Client: The target is a bacterial RelE/StbE family addiction module toxin: MKIVFSEKAEKQFLKLDHPIQKQIQKFVKRLEQTKNPRETGKMLVGNLLGFWRYRVGDYRLICRIQDKELVIIVVEVGHRRKVYASR

The starting nanobody is: EVQLVESGGGVVQPGRSLRLSCAASGFTFALMVMHWVRQAPGKGLEWIGNIYSGGSTNYNPSLKSLVTISRDDSTNTLYLQMNSLRAEDTAIYYCAKGSYDDSSYYPRLGMNYWGKGTLVTVSS

Structure prediction before any mutation:
């Protein structure tokens, strides 16, 4: 899978502590190698219908998966408390 | 601040090869899509190709046999290898940082930061 970050997600990622950035980079590397992007994570519902969520420790990656292009777009990165609070 | 600095340009004889570099800073290079674009004298911009964070590449079909894009995430450096250069390859060569604009119904890959470019002149 090809992984890209939106401008919002990129800014959110840069604000994270470096150890968390490194954990997320490692997760993204594994995600790039997957043939089934929905093997892990969870489909979101309600106002977030059509989004996919991955967890990395206490942090969450909110994504769109574009099956035809084989692209995962990371649209939001944040702590589980902040990500859910901003819904 | 995002900075992109191209290097490796200069005067080169036809038929020779040249490798351009792009040094990146101010963003997480390893996670971003990167592009090469060129502009020949008196012409518009011509997209050369891109490379995703996982190393997948796409090329302009007209240039595909002549170019190779690579990246080194440990040094935050993007590369363009060009082979069998011709006079028509004379251009300013730019690297650009990719971004996904998801504000529209059809999200699109774009380019939001550009380097100053490096001039390649193919001349005998």

Where is the site?

Consultant: It spans target strands bearing Val4, Phe5 and Ile73, and helices bearing Phe13, Gln25 and Glu32. Numbering is sequential along each chain, not an antibody scheme. All structures and binding changes here are computed predictions, not laboratory measurements.

Client: What does Leu31Asn/Ser56Phe/Tyr100Val do, with one substitution in each binding loop, or CDR?

Consultant: The starting design has no reliable placement on the target, so its contacts are unknown. This mutant is predicted to bind more weakly. It also lacks a clear placement, leaving the loss unexplained.

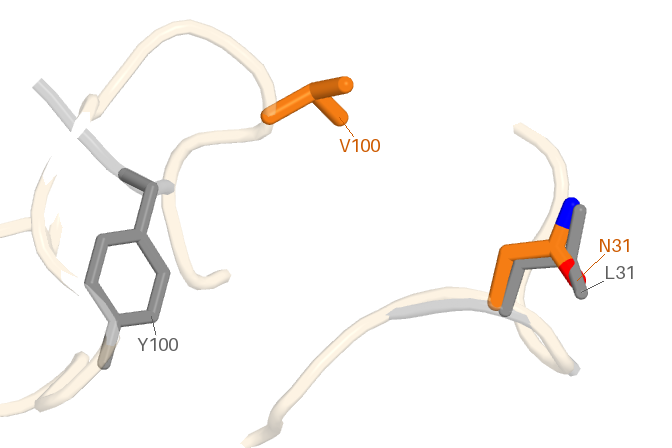
Tyr100Val and Leu31Asn, with old side chains gray and new ones orange; target residues, blue in other close-ups, are too distant to draw. Throughout, dashed lines are the polar contacts of just the one model drawn; only those that persist from model to model count as bonds in the text.

Client: And Leu31Tyr/Asn112Ser, in CDR1 and CDR3?

Consultant: Predicted binding is reduced relative to the start. Again, there are no trustworthy contacts to interpret.

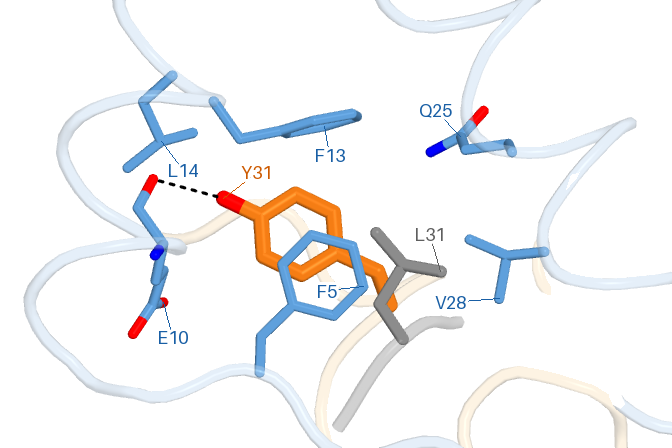
Leu31Tyr beside target Phe5, Phe13 and Gln25.

Client: What about Thr28Leu/Met32Phe/Val33Gly, all in CDR1?

Consultant: That is predicted to diminish binding. The binder's position stays too uncertain to say why, and the start remains the working design.

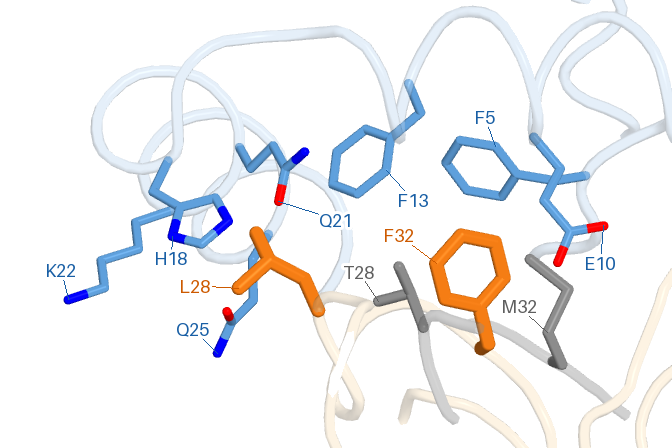
Thr28Leu and Met32Phe with target Phe5, Glu10 and Phe13.

Client: And Gly54Ala/Ser99Thr/Tyr100Ala, in CDR2 and CDR3?

Consultant: This mutant is predicted to bind far more tightly and becomes the working design. It has a defined placement: binder Ala54 rests against target Glu32 and hydrogen-bonds to it through its backbone. Binder Thr99 bonds to the backbone of target Phe5, while Ala100 pairs backbone to backbone with that residue and touches target Ile73. A small residue at 100 may let the loop reach the strand, though the three effects aren't separated.

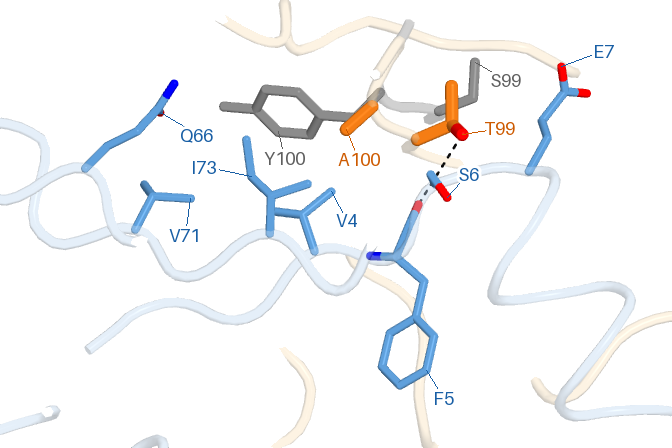
Tyr100Ala and Ser99Thr near target Val4, Phe5 and Ile73.

Client: How does Lys97Arg/Ala100Tyr/Asp102Leu compare?

Consultant: In CDR3, Lys97 forms a salt bridge with target Glu10, Ala100 pairs with target Phe5, and Asp102 touches target Ser6 and Val75. The modelled interface deteriorates sharply. No reliable placement remains; tyrosine may crowd the strand, but either other substitution could contribute.

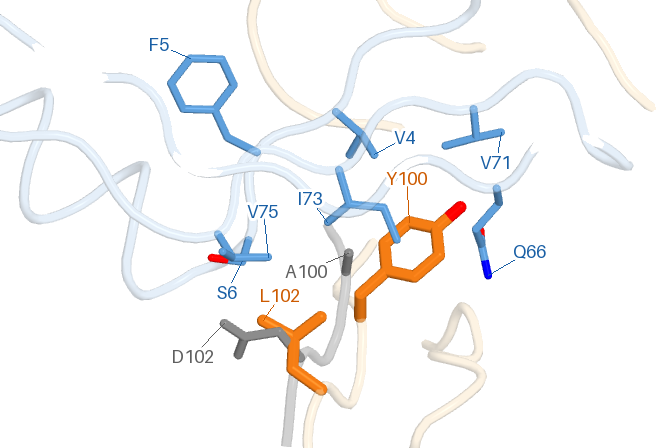
Ala100Tyr and Asp102Leu with target Phe5, Ser6 and Val75.

Client: And Thr99Ser/Ala100Tyr?

Consultant: Both existing residues hydrogen-bond to the backbone of target Phe5. Predicted binding is greatly reduced, and the placement becomes uncertain. This mutant is simply the start plus Gly54Ala, so that substitution alone appears insufficient, and suspicion again falls on Tyr100.

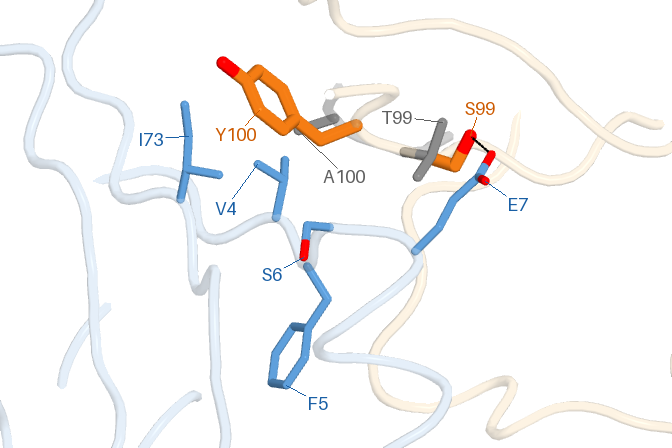
Ala100Tyr and Thr99Ser beside target Phe5, Glu7 and Ile73.

Client: What happens with Ala30Thr/Leu31Phe?

Consultant: In CDR1, Ala30 only grazes target Lys29, while Leu31 nestles among target Phe5, Phe13, Gln25 and Val28. The pair is predicted to be very harmful. The binder no longer settles clearly, perhaps because a ring is too bulky for that largely hydrophobic patch.

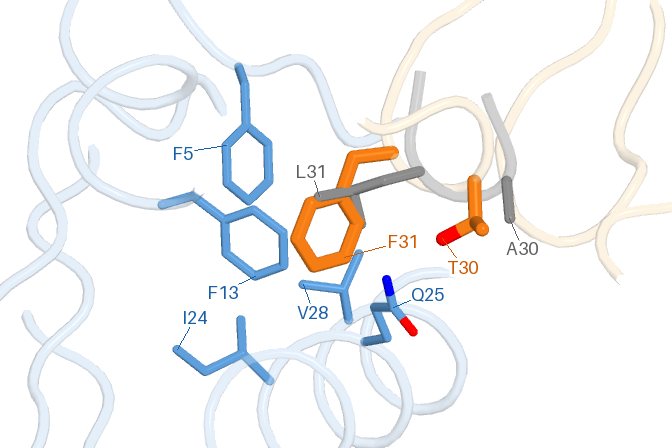
Leu31Phe and Ala30Thr with target Phe5, Phe13 and Val28.

Client: And Thr99Ser/Pro107Phe/Leu109Val, in CDR3?

Consultant: Thr99 bonds to target Phe5. Pro107 lies against target Arg64 and Ile73, its backbone bonding to Gln66, and Leu109 covers target Val4 and Ile73. The mutant is predicted to bind more weakly. Ser99 switches to the backbone of target Glu7, Phe107 reaches target Val4 and Val71 but loses the Gln66 bond, and Val109 scarcely meets the target. The ring's added packing apparently cannot offset those losses.

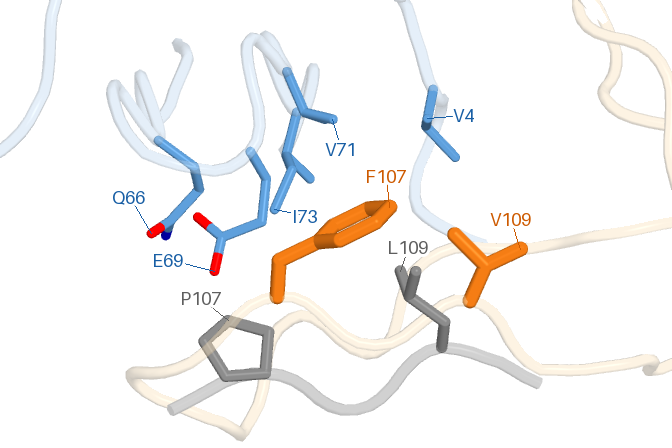
Pro107Phe and Leu109Val near target Val4, Gln66 and Ile73.

Client: What about Leu31His/Asn112Ile?

Consultant: Leu31 occupies the hydrophobic patch, and Asn112 just brushes target Glu7. Predicted binding is much reduced, with no dependable placement. Polar histidine may suit the target's phenylalanines poorly, although its effect isn't isolated.

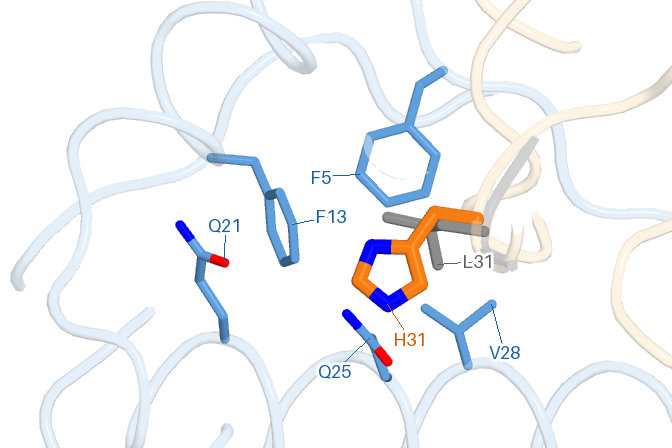
Leu31His among target Phe5, Phe13 and Gln25.

Client: And Pro107Asp/Asn112Lys?

Consultant: Pro107 contacts target Arg64, Gln66 and Ile73; Asn112 sits near target Glu7. These substitutions are predicted to diminish binding severely. New contacts can't be assigned, but losing proline's rigidity and putting a charge against isoleucine could both be costly.

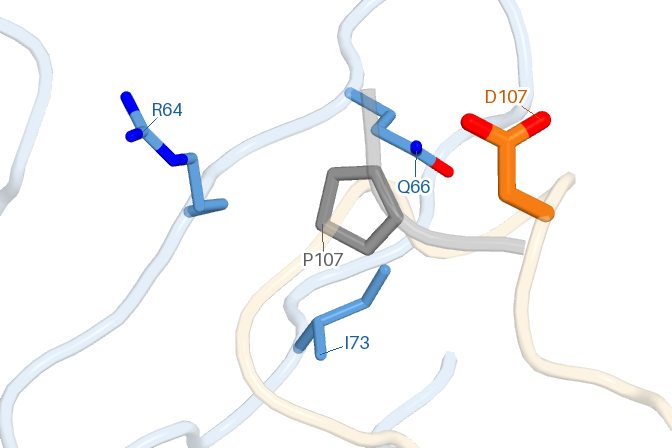
Pro107Asp with target Arg64, Gln66 and Ile73.

Client: How does Phe27Asn/Ala30Asp fare?

Consultant: These CDR1 residues lightly touch target Glu10 and Lys29, respectively. The modelled interface deteriorates. Their replacements also make only glancing contacts. Binder Thr28 gains target Leu14, but binder Met32 loses target Phe5 and Glu10, and Ser53 loses a hydrogen bond to target Lys29. Peripheral residues may therefore help position their neighbours.

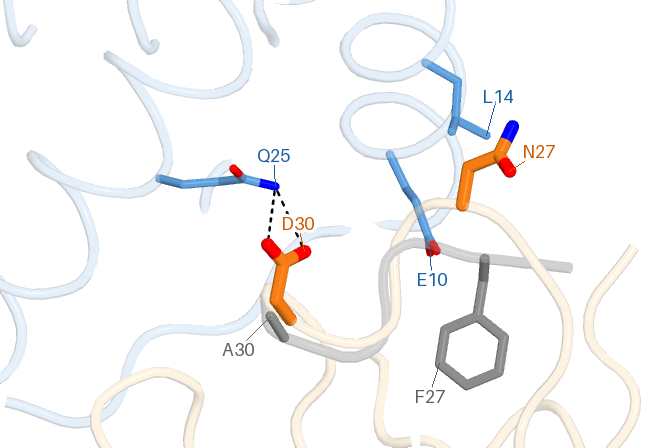
Ala30Asp and Phe27Asn near target Glu10, Leu14 and Gln25.

Client: And Tyr52Lys/Asn58Gln, in CDR2?

Consultant: Tyr52 leans on target Lys2 and Ile3, and Asn58 hydrogen-bonds to that lysine. The mutant is predicted to bind far more weakly. Its placement is unresolved, possibly because an aromatic contact gives way to repulsion between lysines.

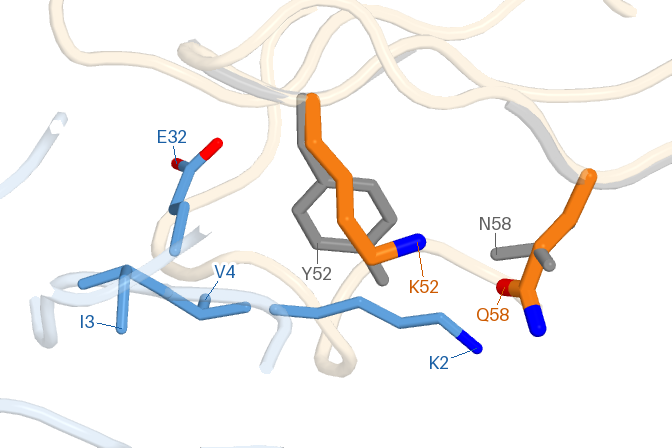
Tyr52Lys and Asn58Gln beside target Lys2 and Ile3.

Client: What does Ser53Asn/Leu109Tyr do?

Consultant: Ser53 hydrogen-bonds to target Lys29 and Glu32; Leu109 covers target Val4 and Ile73. The pair is predicted to be harmful. Asn53 bonds only to Glu32, and although Tyr109 adds target Val71, the salt bridge from framework Asp73 to target Lys29 disappears, as does packing by binder Val33 and Ala100. The larger side chains may push their neighbours away from the target.

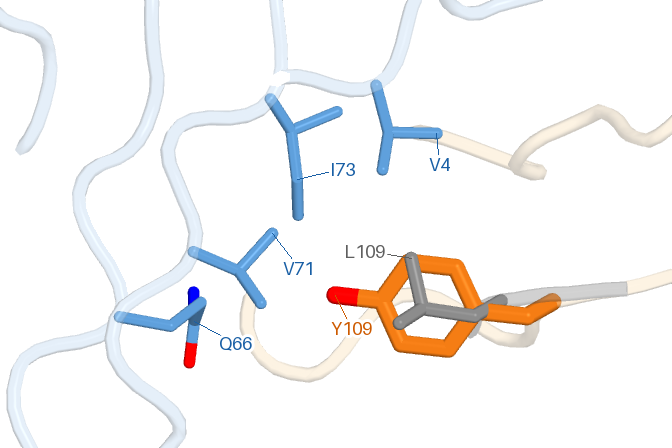
Leu109Tyr with target Val4, Val71 and Ile73.

Client: And Thr28Tyr/Thr99Ser?

Consultant: Binder Thr28 touches target Phe13, and Thr99 bonds to the backbone of target Phe5. Predicted binding is greatly improved, making this the working design. Tyr28 lies across target Phe13, Gln21 and Gln25 and hydrogen-bonds to Gln25, while Ser99 keeps the Phe5 bond. Tyrosine's ring and hydroxyl plausibly suit this partly aromatic, partly polar surface, though serine may contribute too.

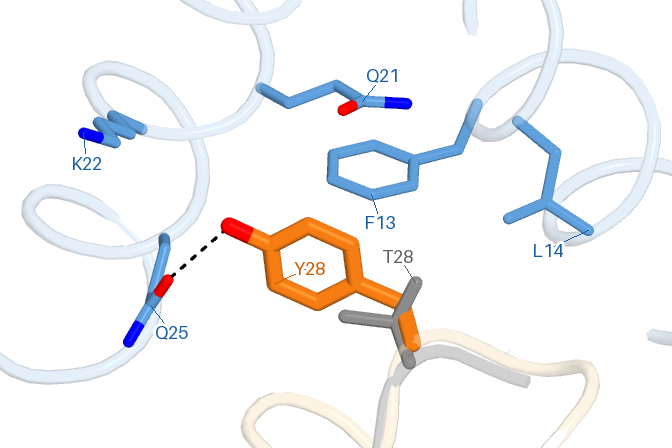
Thr28Tyr beside target Phe13, Gln21 and Gln25.

Client: What about Leu31Ile/Ser104Arg?

Consultant: Leu31 still occupies its patch, while Ser104 in CDR3 has no consistent partner. This is predicted to boost binding, and both substitutions join the working design. Ile31 keeps target Phe5, Phe13 and Gln25 but gives up Val28. Arg104 reaches target Phe51 and bonds to the backbone of target Asn47. Binder Ala100 gains a backbone bond with target Glu7, and Asp102 trades packing for a bond to target Ser6. Arginine's reach may extend the interface, but the credit can't be divided.

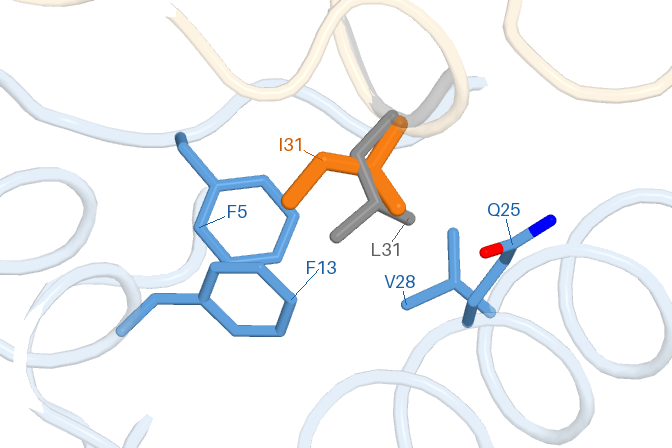
Leu31Ile with target Phe5, Phe13, Gln25 and Val28.

Client: And Pro107Leu/Asn112Asp?

Consultant: Pro107 still meets target Arg64, Gln66 and Ile73, and Asn112 now hydrogen-bonds to target Glu7. The modelled interface deteriorates badly, leaving no clear placement. Aspartate may repel that glutamate, and losing proline may loosen the loop.

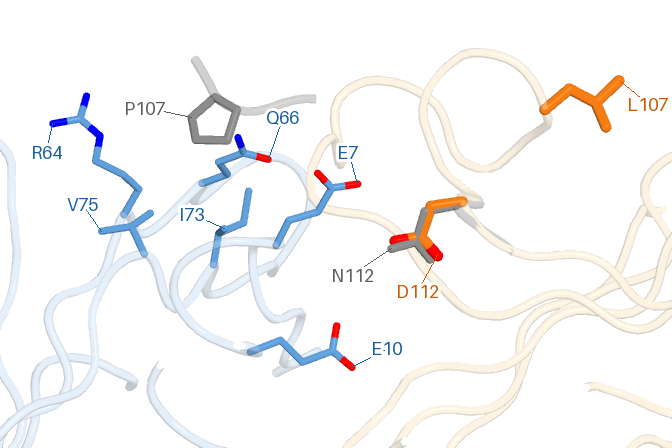
Pro107Leu and Asn112Asp near target Glu7, Arg64 and Ile73.

Client: Which design comes out best overall?

Consultant: The one carrying Thr28Tyr/Leu31Ile/Gly54Ala/Tyr100Ala/Ser104Arg, with position 99 back at serine. It is predicted to bind far more tightly than the start: EVQLVESGGGVVQPGRSLRLSCAASGFYFAIMVMHWVRQAPGKGLEWIGNIYSAGSTNYNPSLKSLVTISRDDSTNTLYLQMNSLRAEDTAIYYCAKGSADDSRYYPRLGMNYWGKGTLVTVSS

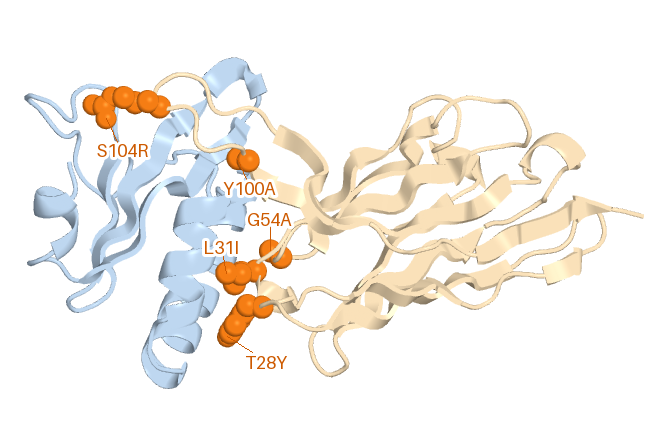
The final complex, with the target pale blue, the binder pale orange and side chains differing from the start as orange spheres.

Client: So what does this target want from a binder?

Consultant: The predictions favor a small residue at binder position 100, pairing backbones with target Phe5 and Glu7, beside serine or threonine at 99. On the helices, they favor tyrosine at 28 and an aliphatic residue, leucine or isoleucine, at 31. Binder Tyr52, Pro107 and Leu109 cover the strands, and a long arginine at 104 reaches a target loop. Binder Ser53 and Ala54 supply hydrogen bonds, while Asp73 and Lys97 match the charges of target Lys29 and Glu10.

They disfavor tyrosine at 100, rings or polar groups at 31, replacing Pro107, and like charges facing target Lys2 or Glu7. Extra bulk seems not to pay when it displaces existing polar bonds. Every mutant combines substitutions, so each of these preferences remains an inference.